# A nanobody against a phage XkdN-like protein

We start with a nanobody of 116 residues, modelled with its three CDR loops against a largely helical surface of a phage XkdN-like protein from Negativicutes.

The target: MNLAEALLAADAGKVMKKATKDFEVKRLSGIIGEPFLLHLCQIPSRRVREIQDGAVKFDRNNKPVGADTYKLQIMLLVDGITNKDFDNREVLKHYGAGTRKDLFEKLFNAGEIADIAEQITELCGFGGEQGAAKVEEVKN

The starting nanobody: QVQLVESGGGLVRTGGSLRLSCAASGSDVILGSIKWYRQAPGLQREWIATIRASGNTDYASSVEGRFTGSRENEETVYLYLNNLEPEDTAVYYCEVRDIFFFETYWGQGTQVTVSS

Modelled complex:
Amino acid sequence: MNLAEALLAADAGKVMKKATKDFEVKRLSGIIGEPFLLHLCQIPSRRVREIQDGAVKFDRNNKPVGADTYKLQIMLLVDGITNKDFDNREVLKHYGAGTRKDLFEKLFNAGEIADIAEQITELCGFGGEQGAAKVEEVKN
Amino acid sequence: QVQLVESGGGLVRTGGSLRLSCAASGSDVILGSIKWYRQAPGLQREWIATIRASGNTDYASSVEGRFTGSRENEETVYLYLNNLEPEDTAVYYCEVRDIFFFETYWGQGTQVTVSS
């Protein structure tokens, strides 16, 4: 069976299913008294590239000189967090946030933003296990 | 160009302790999880610890309670190995991921040898 025949025989829904996971922000869980769970989802590959491109820093000669790491991270959160609760206008108003981005910046500290972004990139296929034998379950 | 350097390995007796360090050089790579792996002779490399950007940590059950990771700063982490046993003998490696291009880097390793 060639690759085309194998792809035609496969269930397209299973082949194209986006990776997802839940991620607990433990600090916020402690404050609200219930698990604060983010629903994380794989971001489409083209969109990940767009986010990366948008975070490149340029000097005054229009030469790339680095990356705006924070911009990259926060935009990964905006696209990779799928909880509908963060689209609730009353929630946004309560925290004085105009957008999901503003809300996330108010809710999460810098370390949390970094951790969440990393989990989203793992769902996108980056930074998984490499060459090492897995003896025990890898945790988030 | 990013380089990772593990250090702090050595020879110690059963029950002894060591502090390993993983330091990144190159100004552009840092701000993700640093993971520790080890590889004993004739075995596959195994994950043992993750130290996240937040400072939160996770451990393999084989080392939990004996090994403790901490983040010194954005470029350096430590792994404290306590109550060492002969089966902990291995080359210890750190792994870091470039948070912008998502590329993975490994150090050359540091040898830990635990004698009876």

Numbering runs sequentially along each chain, with no antibody scheme. All structures and binding effects here are computed, and only experiments could confirm them.

The nanobody's CDR1 and CDR2 face a row of acidic residues on the target: Asp115, Glu118 and Glu122. Its CDR3 reaches a more hydrophobic area around the target's Val56, Leu72 and Phe126. In each round we mutate the nanobody and compare it with the parent, the best design so far.

1. We begin with S33D in CDR1 and D58E in CDR2. Ser33 hydrogen-bonds to the target's Glu118 through both backbone and side chain, while Asp58 rests against the target's Lys139. The pair is computed to be unfavorable, and the nanobody can no longer be placed reliably. A carboxylate beside Glu118 would plausibly be repelled, though we cannot separate the two mutations.

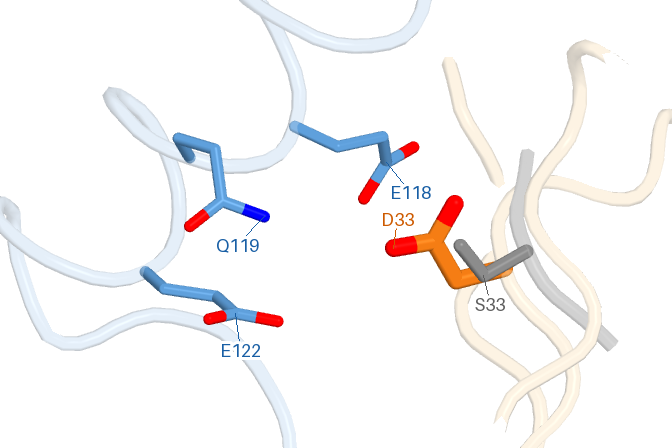
S33D near the target's Glu118, Gln119 and Glu122, with the old side chain gray, the new one orange and target residues blue. Here and below, any dashes link polar atoms that lie close in one sampled model; the text counts only contacts that most of the models share.

2. Next come K35I and S54G. Lys35, in CDR1, forms a salt bridge with the target's Glu122. Ser54, in CDR2, touches the target's Gly111 and hydrogen-bonds to its Asp115. This design comes out behind in the prediction, with no dependable binding geometry. Each mutation removes a polar partner for an acidic residue, so either could be responsible.

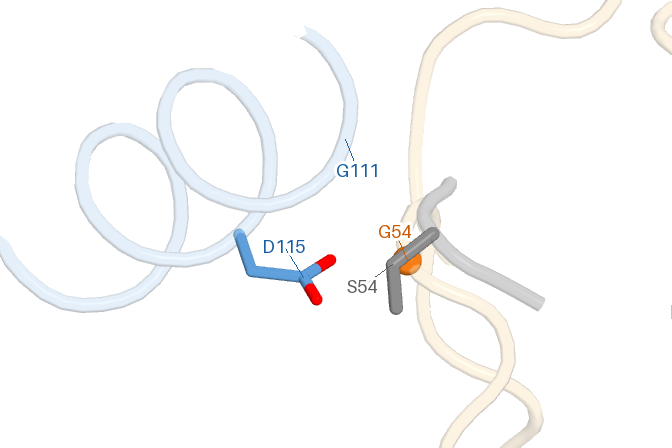
S54G beside the target's Gly111 and Asp115.

3. F100L takes us to CDR3. Phe100 lies against the target's Gln52, Ala55, Val56, Ala67 and Leu72, and its backbone hydrogen-bonds to that same Gln52. The mutant underperforms in silico. Its placement is too uncertain for us to read contacts, but leucine may be too small to cover the patch that the ring spans.

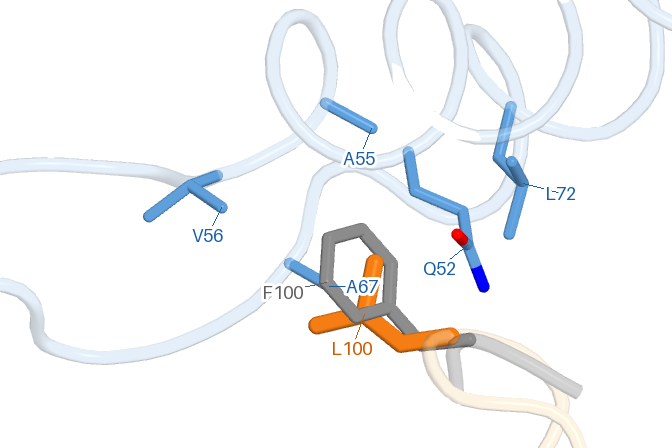
F100L among the target's Gln52, Ala55, Val56, Ala67 and Leu72.

4. S54N changes only the serine that sits by the target's Gly111 and bonds to its Asp115. The mutation is predicted to be deleterious, and no trustworthy pose emerges. Asparagine can form hydrogen bonds too, so the site may depend on the short reach and particular geometry of the serine hydroxyl.

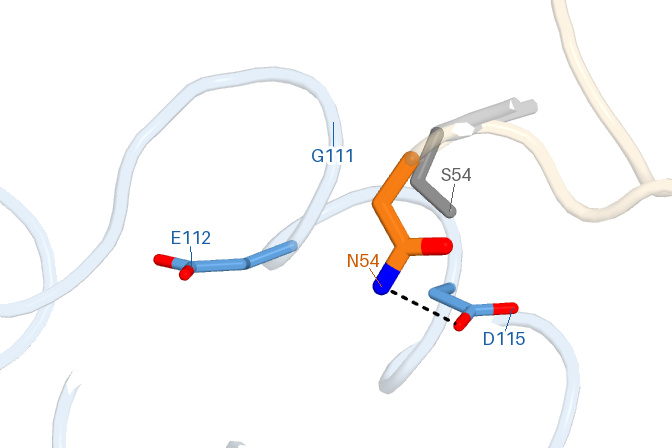
S54N with the target's Gly111, Glu112 and Asp115.

5. I99Q replaces a CDR3 isoleucine that leans on the target's Thr69. It comes out far ahead in the prediction and becomes the parent. Gln99 hydrogen-bonds to the target's Gln73, the pose shifts, and the nanobody's Phe102 gains contact with the target's Leu72. An amide probably suits this polar spot better than a hydrocarbon, and the repositioning may also contribute.

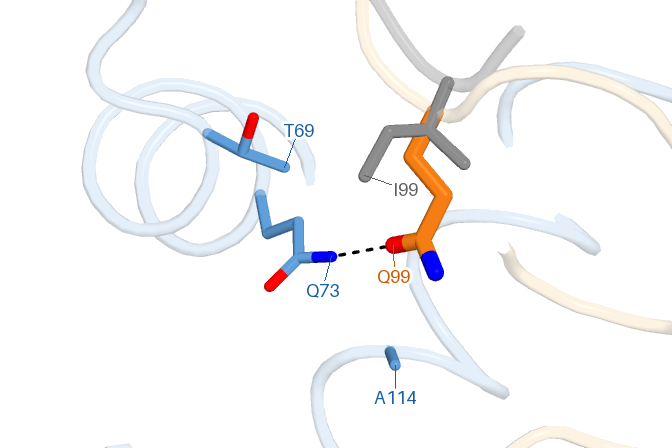
I99Q near the target's Thr69, Gln73 and Ala114.

6. On this new parent we try F100L, with the ring still spanning the target's Gln52, Ala55, Val56, Ala67 and Leu72. The mutation is computed to be strongly unfavorable. Leu100 keeps the backbone bond to Gln52, but its packing shrinks to Ala67 alone. The nanobody shifts, bringing its Arg97 against the target's Phe126, which apparently cannot make up for the lost coverage.

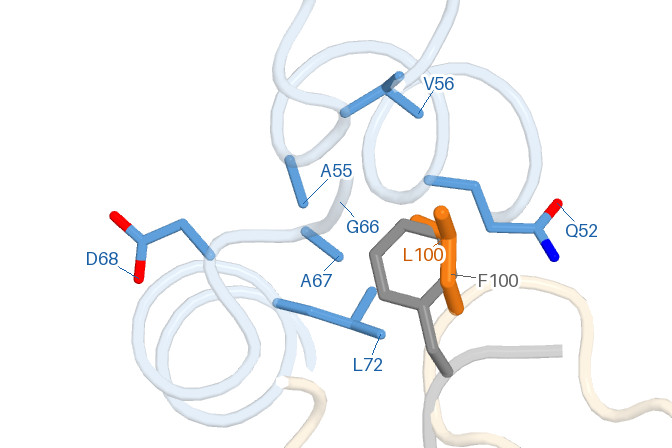
F100L with target residues including Gln52, Val56, Ala67 and Leu72.

7. F102M alters another CDR3 ring, which in this parent touches the target's Leu72, Thr121 and Phe126. The change is expected to reduce affinity. The pose moves, and Met102 holds on to Thr121 and Phe126 but loses Leu72. A flexible chain seems less able than a broad ring to bridge these residues.

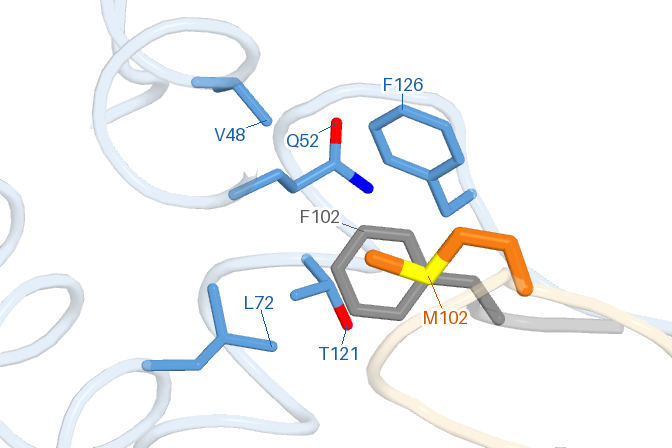
F102M amid the target's Val48, Gln52, Leu72, Thr121 and Phe126.

8. Now we combine S33R with F100V, changing the serine bonded to the target's Glu118 and the ring covering the patch around its Val56. The combination underperforms in silico. Arg33 forms salt bridges with the target's Glu118 and Glu122, while Val100 keeps its backbone bond but packs only against the target's Ala67. In the shifted pose, the nanobody's Arg97 loses a salt bridge to Glu118 and contact with the target's Gly127, and trades its hydrogen bond to the target's Thr121 for simple packing. These losses may outweigh the new charge pairs, but we cannot judge Arg33 alone.

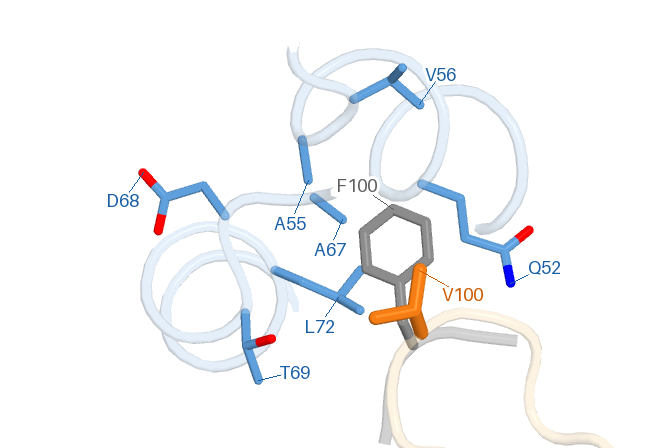
F100V facing target residues including Gln52, Val56, Ala67 and Leu72.

9. I30V trims a CDR1 residue that has no consistent contact with the target. It is predicted to be beneficial, and we carry it forward with I99Q. Val30 now meets the target's Thr69. In CDR3, Arg97 gains contact with the target's Phe126, and Gln99 gains a hydrogen bond to its Glu118. Perhaps the smaller side chain lets the loops settle more closely.

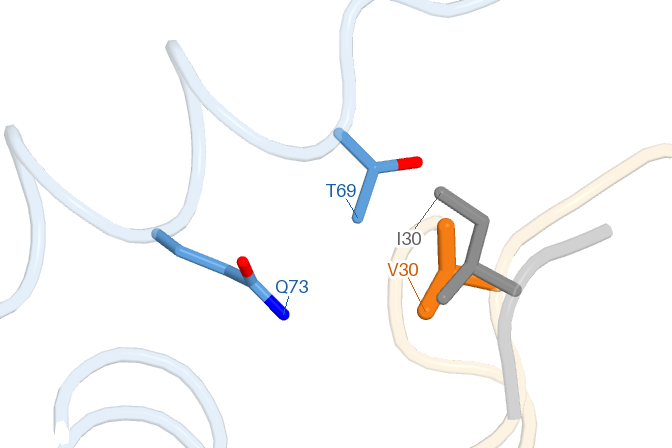
I30V beside the target's Thr69 and Gln73.

10. R97W replaces a CDR3 arginine that forms a salt bridge with the target's Glu122, hydrogen-bonds to its Thr121 and the Phe126 backbone, and lies along Phe126 and Gly127. The mutant comes out behind in the prediction. Trp97 touches the target's Glu118, Phe126 and Gly127 without those polar bonds, and the nanobody's Gln99 loses its bond to Glu118. Although Phe102 now reaches the target's Val48 and Leu76, the bulky indole probably disturbs more than it adds.

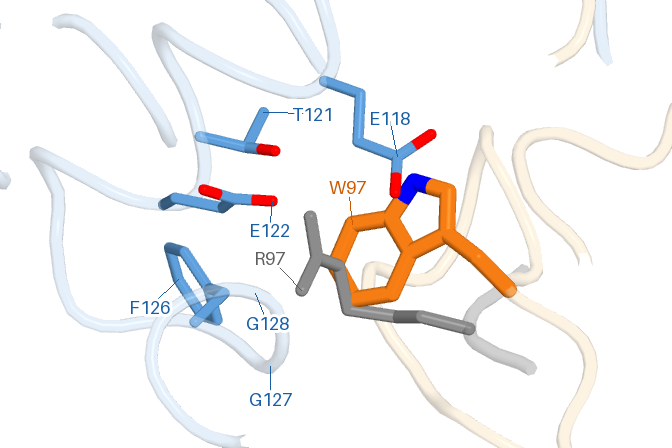
R97W with target residues including Glu118, Thr121, Glu122 and Phe126.

11. We return to F100L, now with Val30 present and the ring making its original contacts. The mutation is expected to reduce affinity sharply. Leu100 retains the target's Gln52, Val56 and Ala67 but gives up Ala55 and Leu72. The pose shifts, and Gln99 loses its bond to the target's Glu118, suggesting that the ring also helps position its neighbors in the loop.

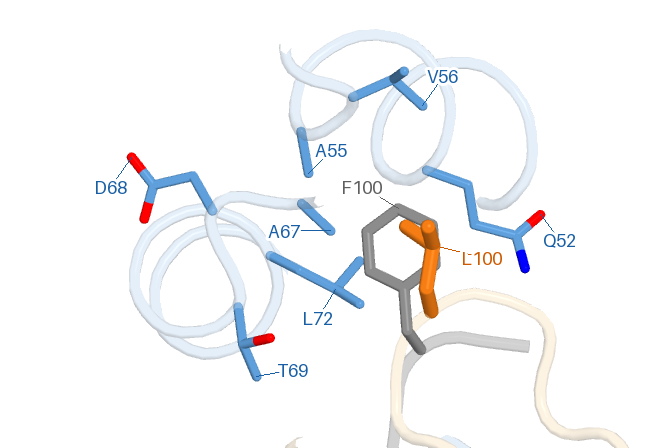
F100L against target residues including Gln52, Ala55, Val56, Ala67 and Leu72.

12. V30A and F102Y arrive together. Val30 touches the target's Thr69, and Phe102 touches its Gln52, Leu72, Thr121 and Phe126. The pair is computed to be unfavorable. Ala30 still reaches Thr69, but Tyr102 loses Gln52 and Leu72, and the nanobody's Arg97 loses its bond to Thr121 and its packing against Phe126. The added hydroxyl may fit poorly here, although the alanine could share the blame.

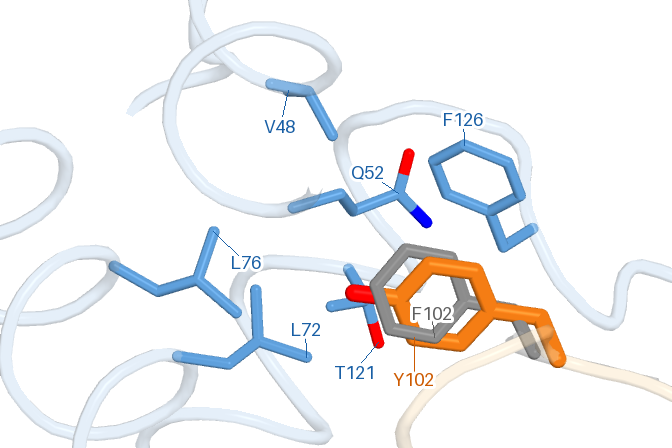
F102Y among target residues including Gln52, Leu72, Thr121 and Phe126.

13. F102M is tried on the current parent, where the ring contacts the target's Gln52, Leu72, Thr121 and Phe126. It underperforms in silico. Met102 keeps all of these except Leu72, the same contact it lost in round 7. That strengthens the inference that reaching Leu72 matters.

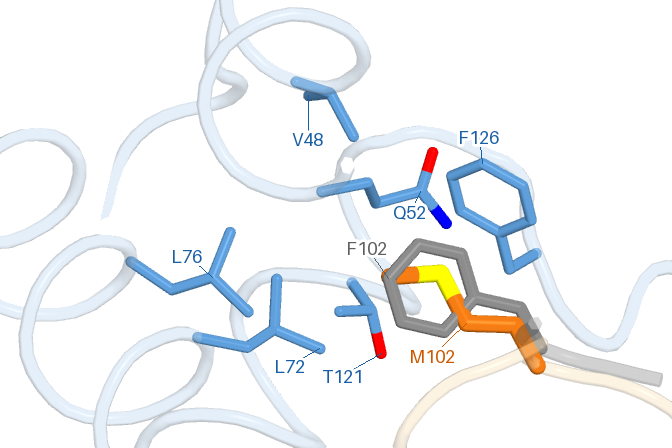
F102M near target residues including Gln52, Leu72, Thr121 and Phe126.

14. F101V changes the middle phenylalanine of CDR3, which only grazes the target's Gln52. The mutation is predicted to be deleterious. Val101 brushes Gln52 just as lightly, so the contacts do not explain the result. An effect on the loop's shape is one possibility.

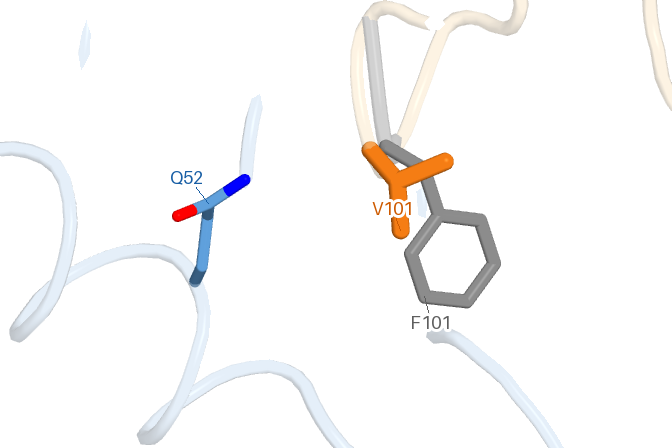
F101V next to the target's Gln52.

15. A53H enlarges a CDR2 residue whose backbone hydrogen-bonds to the target's Asp115. It comes out behind in the prediction. His53 preserves that bond and adds contact with the target's Ala114, so no lost interaction accounts for the outcome. The ring may be awkward to accommodate so close to the helix.

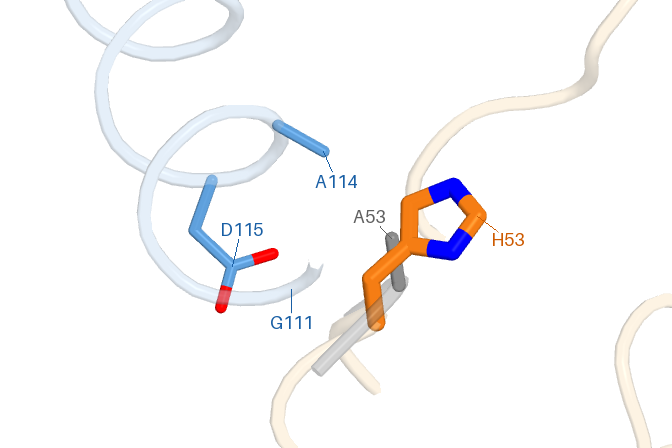
A53H by the target's Gly111, Ala114 and Asp115.

16. F102L puts a branched aliphatic side chain in place of the ring that meets the target's Gln52, Leu72, Thr121 and Phe126. It is expected to reduce affinity. Leu102 keeps only Thr121 and Phe126. As with methionine, being hydrophobic seems insufficient without the breadth to cross the site.

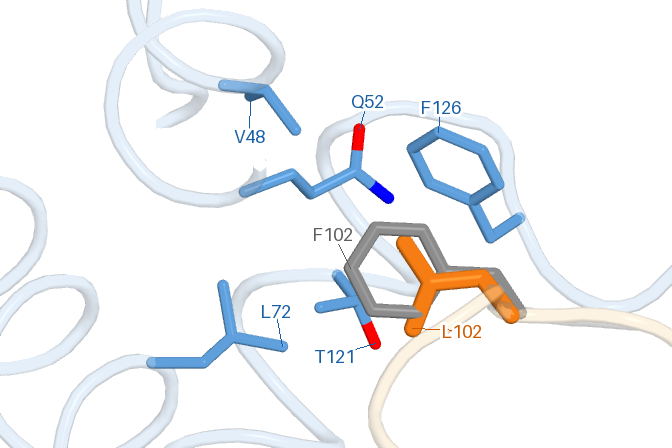
F102L amid the target's Val48, Gln52, Leu72, Thr121 and Phe126.

17. Here we pair R97M with F102W. Arg97 makes polar bonds to the target's Thr121, Glu122 and Phe126 backbone, while Phe102 spans its Gln52, Leu72, Thr121 and Phe126. The pair outperforms the parent in silico, and both mutations are kept. Met97 gives up the polar bonds but lies along the target's Thr121, Phe126 and Gly127. Trp102 retains the old ring's contacts and adds the target's Val48. A wider ring beside a slim, flexible neighbor plausibly fills this surface better, but neither mutation is tested alone.

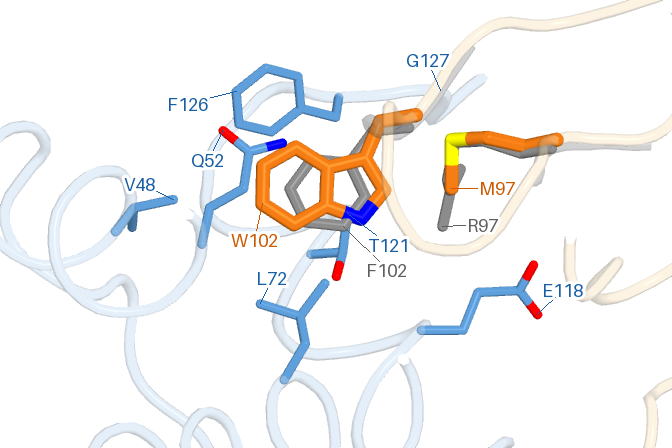
F102W and R97M with target residues including Val48, Leu72, Thr121, Phe126 and Gly127.

18. M97W replaces the methionine lying along the target's Thr121, Phe126 and Gly127. It is predicted to be strongly deleterious. Trp97 keeps those contacts and adds the target's Glu118, but the pose shifts. Gln99 leaves Glu118 for the target's Gln73, and Phe100 loses its backbone bond to the target's Gln52, even as Trp102 reaches its Leu76. As in round 10, an indole here appears to crowd Gln99 away from Glu118.

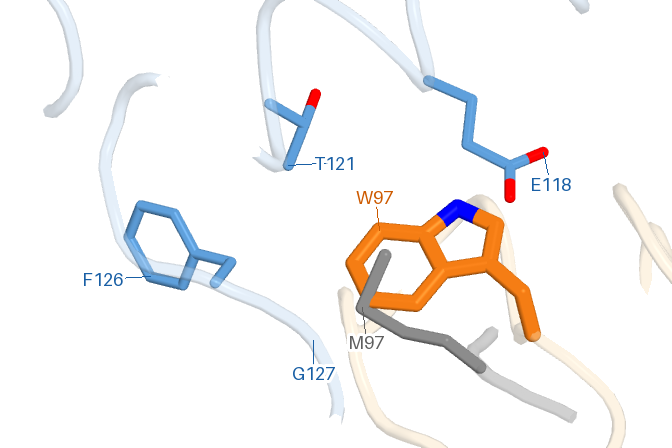
M97W beside the target's Glu118, Thr121, Phe126 and Gly127.

The best design overall is the one from round 17. It carries I30V, R97M, I99Q and F102W, has a confidently modelled interface, and comes out far ahead of the starting nanobody in the prediction.

Its sequence: QVQLVESGGGLVRTGGSLRLSCAASGSDVVLGSIKWYRQAPGLQREWIATIRASGNTDYASSVEGRFTGSRENEETVYLYLNNLEPEDTAVYYCEVMDQFFWETYWGQGTQVTVSS

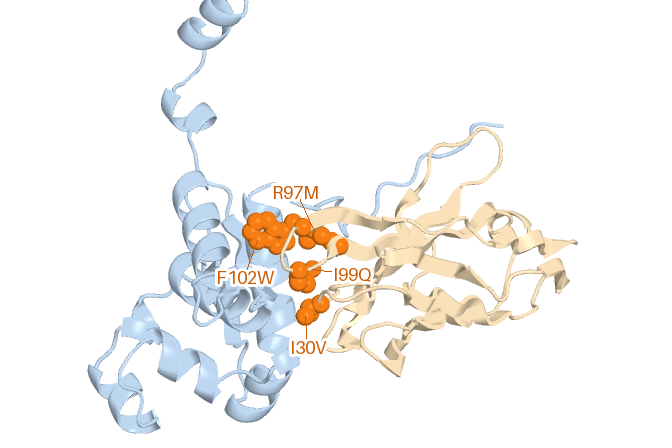
The final complex, with the target pale blue, the nanobody pale orange and the side chains that differ from the start as orange spheres.

So what does this target want from a binder? The predictions favor broad aromatic side chains in CDR3: phenylalanine at 100, covering the target's Ala55, Val56, Ala67 and Leu72, and a ring at 102 that bridges its Leu72 and Phe126. The best arrangement seen pairs tryptophan at 102 with methionine at 97. They favor glutamine at 99, within hydrogen-bonding reach of the target's Glu118 or Gln73, and valine at 30, against its Thr69. Along the acidic helix, they favor keeping the nanobody's Ser33, Lys35, Ala53 and Ser54 as partners for the target's Glu118, Glu122 and Asp115.

The predictions argue against aliphatic replacements for the rings at 100 through 102, tryptophan at 97, and larger residues at 53 or 54. On the weaker evidence of paired mutations, they also discourage an acidic residue at 33, removing the charge at 35, and tyrosine at 102. Added bulk looks worthwhile only where it extends the packing and leaves the neighboring residues' hydrogen bonds in place.